# Designing a minibinder against a phage tail assembly protein

How can a small protein grip a surface crowded with carboxylates? Water solvates these groups well, so a binder must repay the cost of displacing it. That is the problem at this site on a phage tail assembly protein from Enterobacterales, where acidic residues mingle with a few nonpolar ones across helix and loop.

Target sequence: MNGTKTISGTLDIGLEVDGQLHRDFTLRLPTVGDEIDVADDESVPDSGYRVALMGRCMVTLGTLTPEKITFELLRQELNSDDFLQLVRAADELKKKRKAASESSTGSVAPASALAQVDTQKPTSAPLVL

Starting binder, 94 residues: SERRERLKREARELRRLFRRLIEAGPDDVPIGLAIGIYLVNGELASEEDPEEFEKLRRRLARLLRRFLSVIEDKKEKYPEIYEASREFVRELEQ

All structures and binding effects here are computed, so treat them as plausible guesses rather than measurements. Each trial mutates the reference, the best design so far, and is compared with it.

## Trial 1: L33A

What happens when Leu33 in binder helix 2 shrinks to alanine? The mutation is predicted to impair binding severely. Leucine rests against target Tyr49, while its backbone hydrogen-bonds to target Glu35. The variant cannot be placed reliably, suggesting that this design depends on leucine's packing.

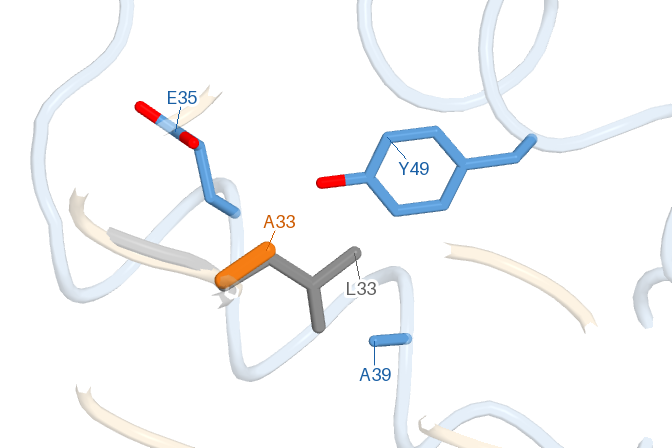
L33A overlaid on the earlier pose, with the old side chain gray, the new one orange, and target Glu35, Ala39 and Tyr49 blue. In every panel, a dashed line is a polar contact in that particular model; a bond that most other predictions lack is treated as absent in the text.

## Trial 2: E23G

Does replacing Glu23 in binder helix 1 with glycine matter? Predicted binding is essentially unchanged, and the reference stays. Glutamate only grazes target Leu127 and glycine makes no lasting contact, so little seems at stake.

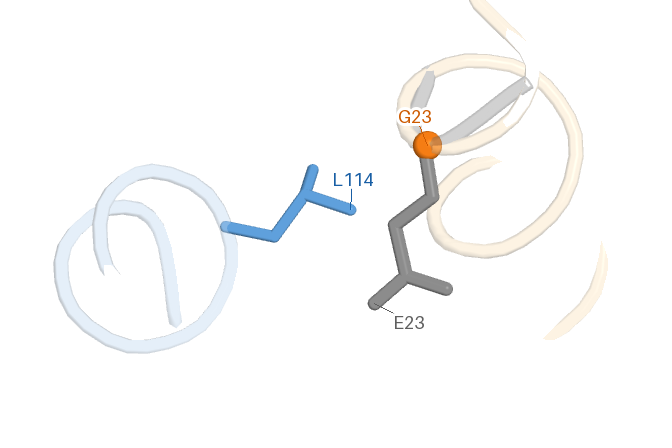
E23G with target Leu114, the old binder overlaid on the new pose.

## Trial 3: I31T and R66Q

What if binder Ile31 becomes threonine and Arg66 glutamine? The predicted effect is strongly negative, with no dependable binding arrangement. Ile31 merely brushes target Glu35. Arg66, on helix 3, forms a salt bridge with target Asp46 and hydrogen-bonds to the target backbone at Val38, Ala39, Asp41 and Val44. Losing that cation is the likelier cause, though neither mutation is isolated.

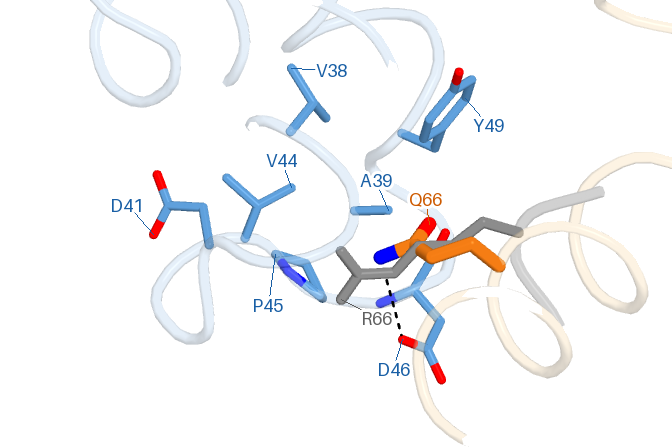
R66Q with target Val38, Ala39, Asp41, Val44 and Asp46.

## Trial 4: R59P and R66P

How do prolines fare at binder positions 59 and 66? This variant is expected to be a much weaker binder. The arginines' salt bridges to target Asp40 and Asp46 cannot form, and no convincing complex emerges. Proline also lacks a backbone amide hydrogen and may disrupt helix 3.

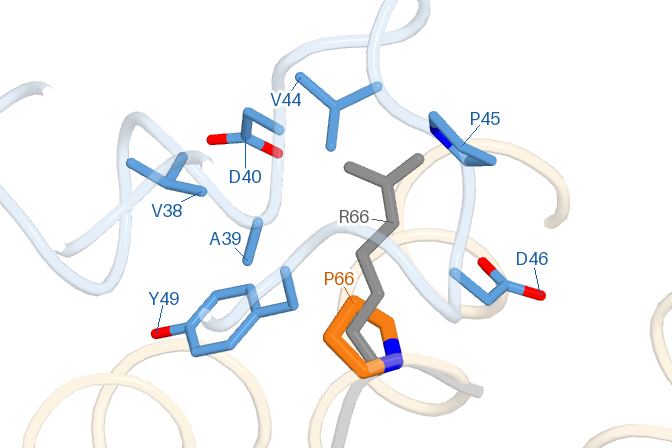
R66P overlaid on the earlier pose, with target Ala39, Asp40, Asp46 and Tyr49.

## Trial 5: S69F

What does phenylalanine do in place of Ser69 on binder helix 3? It is predicted to improve binding. Serine scarcely reaches target Asp46 and Ser47, whereas the ring lies against both, probably covering more of that loop. Binder Arg62 also gains a salt bridge to target Asp40. S69F joins the reference.

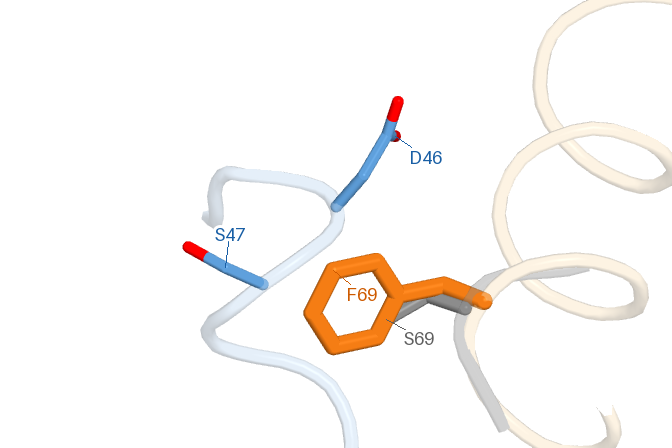
S69F with target Asp46 and Ser47.

## Trial 6: L33A and R66K

What follows from pairing alanine at binder position 33 with lysine at 66? The predicted effect is negative. Ala33 keeps the backbone bond to target Glu35 but loses target Tyr49, which binder Pro30 now meets. Lysine preserves arginine's bonds to the target backbone, without the salt bridge to target Asp46. The two contributions cannot be separated here.

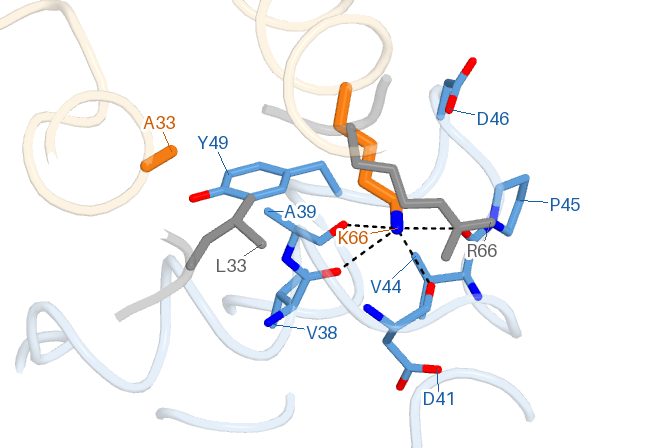
R66K and L33A with target Ala39, Asp41, Val44, Asp46 and Tyr49.

## Trial 7: R65L

How does the binder respond to leucine in place of Arg65? Binding is predicted to be greatly impaired, and the placement becomes uncertain. This helix 3 arginine lies against target Asp46 and pairs with its charge, which a hydrocarbon side chain cannot do.

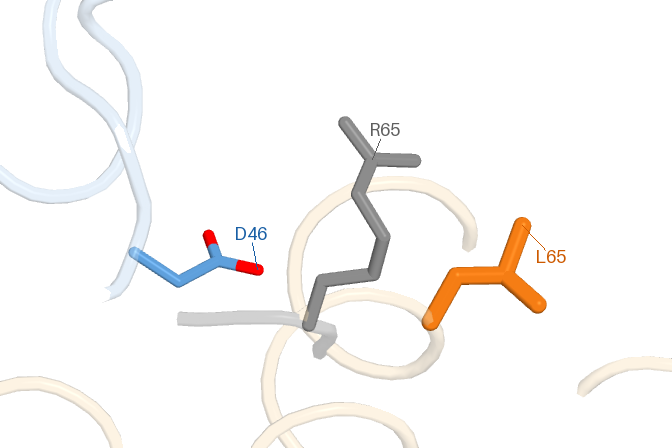
R65L with target Asp46.

## Trial 8: R66L and F69Q

What if binder Arg66 becomes leucine and Phe69 glutamine? A far weaker binder is expected, with no trustworthy pose. Leucine's side chain cannot hydrogen-bond to the target backbone, and glutamine lacks the ring that covers target Asp46 and Ser47. Either loss could contribute.

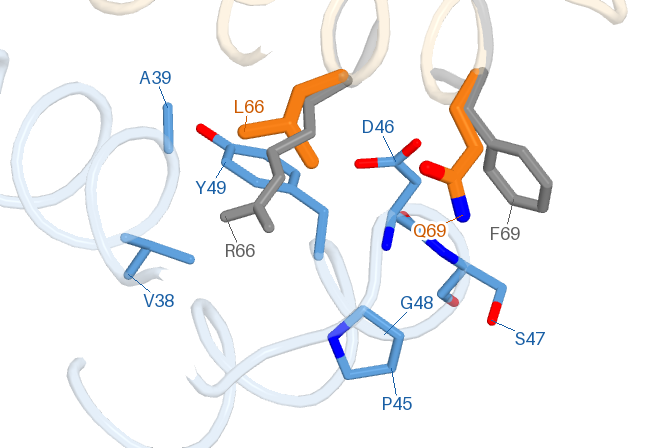
R66L and F69Q overlaid on the earlier pose, with target Ala39, Asp46, Ser47 and Tyr49.

## Trial 9: R65D

What comes of exchanging binder Arg65 for aspartate? The predicted effect is sharply negative, leaving the complex unresolved. A carboxylate replaces the partner of target Asp46 and may repel it. Since neutral leucine also fares badly, the positive charge itself probably matters.

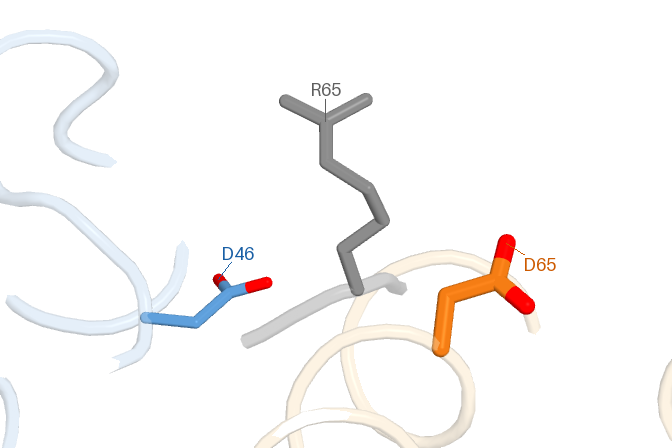
R65D with target Asp46.

## Trial 10: L33A

How does L33A alone behave now that the binder carries Phe69? It is again predicted to impair binding severely. Without leucine against target Tyr49, no reliable placement appears. Trial 6 has a milder penalty on the same reference, suggesting that Lys66 cushions this mutation.

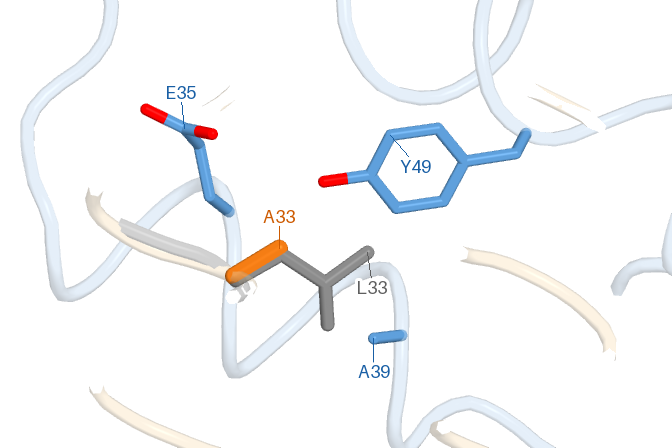
L33A overlaid on the earlier pose, with target Glu35, Ala39 and Tyr49.

## Trial 11: R62M

What changes when methionine replaces Arg62 on binder helix 3? A weaker binder is expected. Methionine still touches target Asp40 and Glu42, but loses the salt bridges to both and the hydrogen bond to that aspartate's backbone. Packing alone appears to be an incomplete substitute.

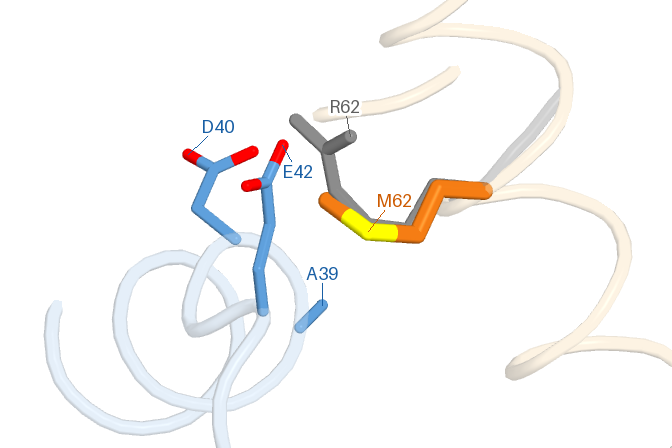
R62M with target Ala39, Asp40 and Glu42, the old binder overlaid on the new pose.

## Trial 12: E2A and R66K

What if binder Glu2 becomes alanine and Arg66 lysine? The predicted effect is positive. Position 2 makes no lasting contact in either form. Lys66 keeps the salt bridge to target Asp46 and hydrogen bonds to the backbone of target Ala39 and Val44. The binder shifts, bringing its Leu33 against target Ala39 and its Ile35 against target Val32. That nonpolar contact may explain the gain, though neither mutation can be credited alone. Both enter the reference.

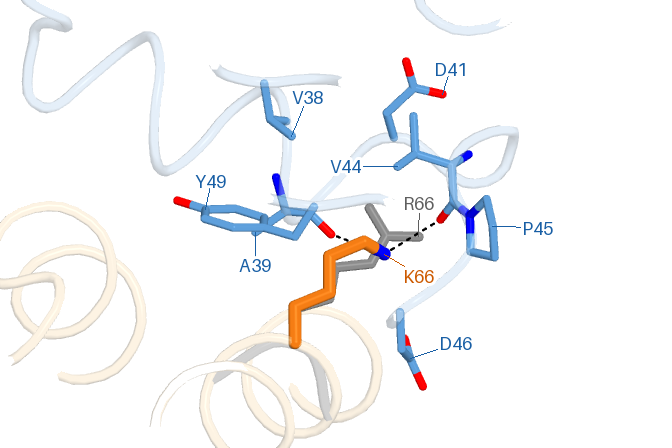
R66K with target Ala39, Val44, Asp46 and Tyr49, the old binder overlaid on the new pose.

## Trial 13: R3K and L33A

How does the binder fare with lysine at 3 and alanine at 33? The pair is predicted to impair binding greatly. Position 3 stays off the interface. Ala33 gives up packing against target Ala39 and Tyr49 and gains a backbone bond to target Glu35. As the binder moves, its Lys66 trades the salt bridge with target Asp46 for a bond to the backbone of target Asp41.

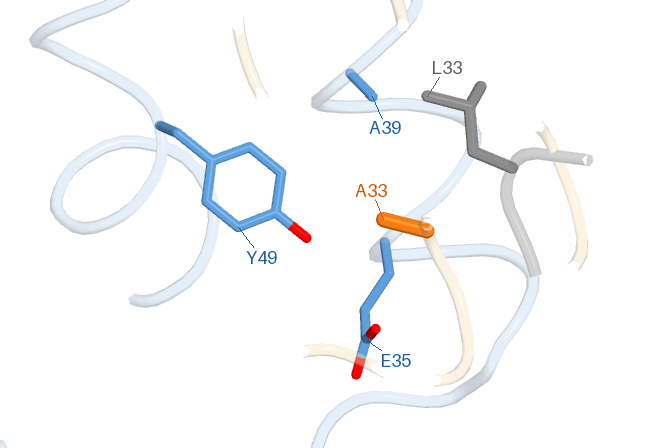
L33A with target Glu35, Ala39 and Tyr49.

## Trial 14: L33V and I35W

What do valine at 33 and tryptophan at 35 do to binder helix 2? Their predicted effect is strongly negative. Valine still reaches target Ala39 and Tyr49, but tryptophan loses isoleucine's contact with target Val32. The binder repositions, and its Lys66 loses the salt bridge to target Asp46 and packing against target Tyr49. The bulky indole may fit poorly, although valine could share the blame.

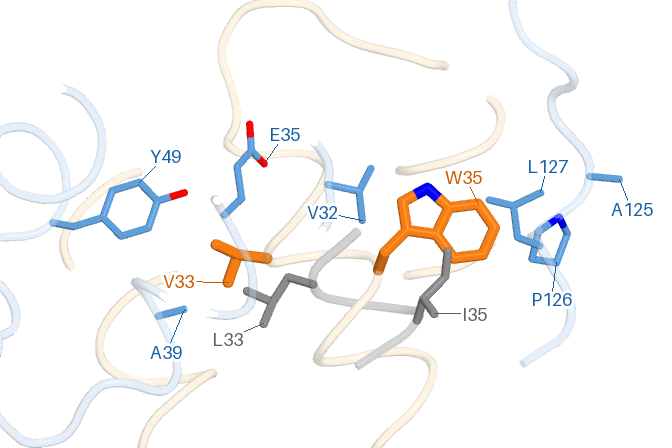
L33V and I35W with target Val32, Glu35, Ala39 and Tyr49.

## Trial 15: L33A and K75R

What if L33A accompanies arginine at binder loop position 75? A much weaker binder is expected. Position 75 has no persistent contact before or after. Ala33 loses target Ala39 and Tyr49, and binder Lys66 loses its salt bridge. New links from binder Asp27 to target Lys94 and Lys98 apparently do not compensate.

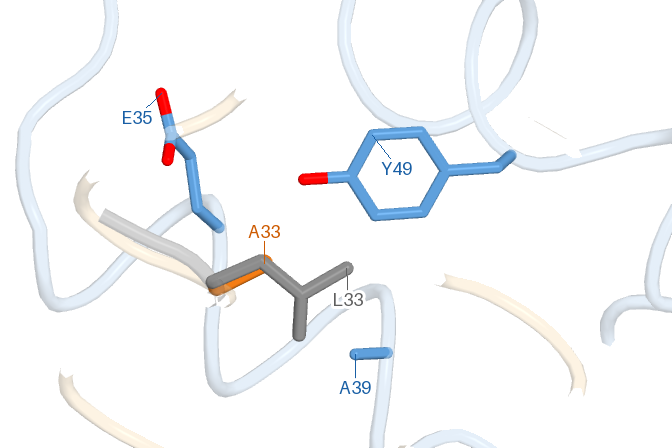
L33A with target Glu35, Ala39 and Tyr49.

## Trial 16: R59Q and L63P

How do glutamine at 59 and proline at 63 affect the binder? They are predicted to impair binding heavily, leaving no credible pose. Arg59 pairs with target Asp40, and Leu63 covers target Ala39 and Asp40. Lost charge, lost packing and a distorted helix 3 are all plausible causes.

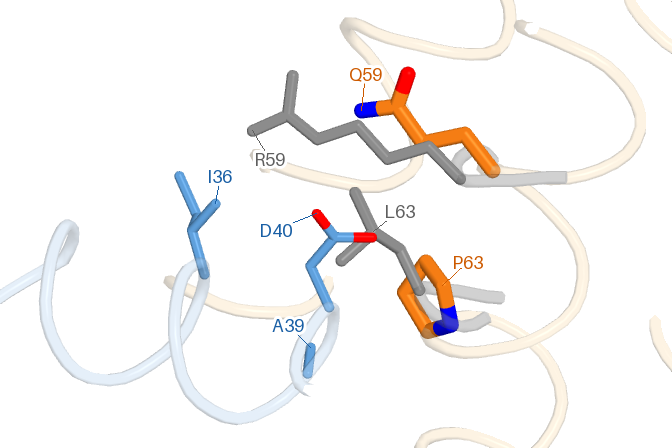
L63P and R59Q with target Ile36, Ala39 and Asp40.

## Trial 17: L33A and L63M

What if L33A accompanies methionine at binder position 63? The pair is predicted to improve binding greatly, and both mutations enter the reference. Methionine, like leucine, rests against target Ala39 and Asp40. Ala33 bonds through its backbone to target Glu35 and retains contact with target Tyr49, joined by binder Pro30. Binder Lys66 gains a bond to the backbone of target Asp41 and loses its salt bridge, so that loss alone is unlikely to explain earlier setbacks.

Flexible methionine may let the smaller alanine settle against the target. However, L63M is never tried alone, and the contacts do not fully explain so large a gain.

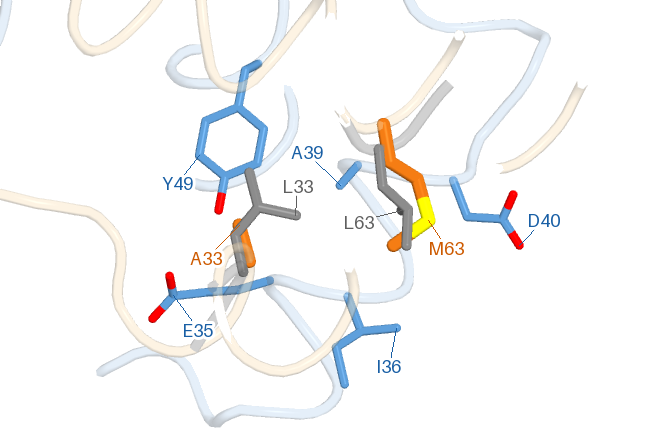
L33A and L63M with target Glu35, Ile36, Ala39, Asp40 and Tyr49.

## The design with E2A, L33A, L63M, R66K and S69F

Trial 17 gives the best design overall, expected to be a far stronger binder than the start, with a confidently modelled interface.

Final sequence: SARRERLKREARELRRLFRRLIEAGPDDVPIGAAIGIYLVNGELASEEDPEEFEKLRRRLARMLRKFLFVIEDKKEKYPEIYEASREFVRELEQ

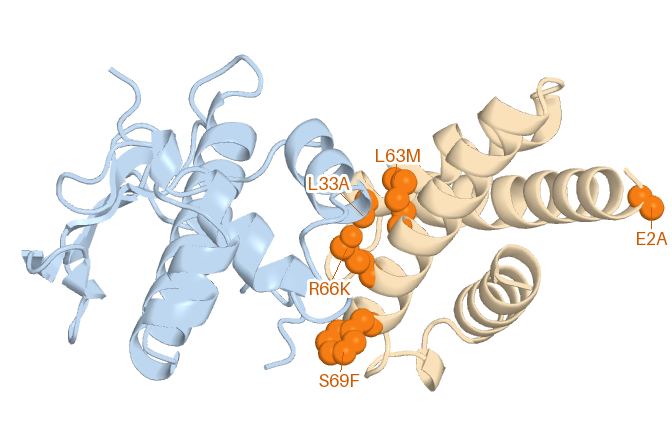
The final complex, with the target pale blue, the binder pale orange and side chains that differ from the start as orange spheres.

## What this target wants

The predictions favor positive charge along binder helix 3: Arg59 and Arg62 at target Asp40, Arg62 also at target Glu42, and Arg65 at target Asp46. Binder position 66 suits lysine or arginine, donating hydrogen bonds to the target's backbone carbonyls.

They also favor nonpolar cover around these charges: binder Phe69 over target Asp46 and Ser47, Met63 against target Ala39, Ile35 against target Val32, and Pro30, Ala33 and Val70 around target Tyr49. The backbone of binder Gly32 and Ala33 engages target Glu35.

The predictions argue against removing the interface cations and, less directly, against prolines in helix 3 or tryptophan at binder position 35. Judge packing changes together: alanine at binder position 33 comes out ahead only in the design that also carries Met63.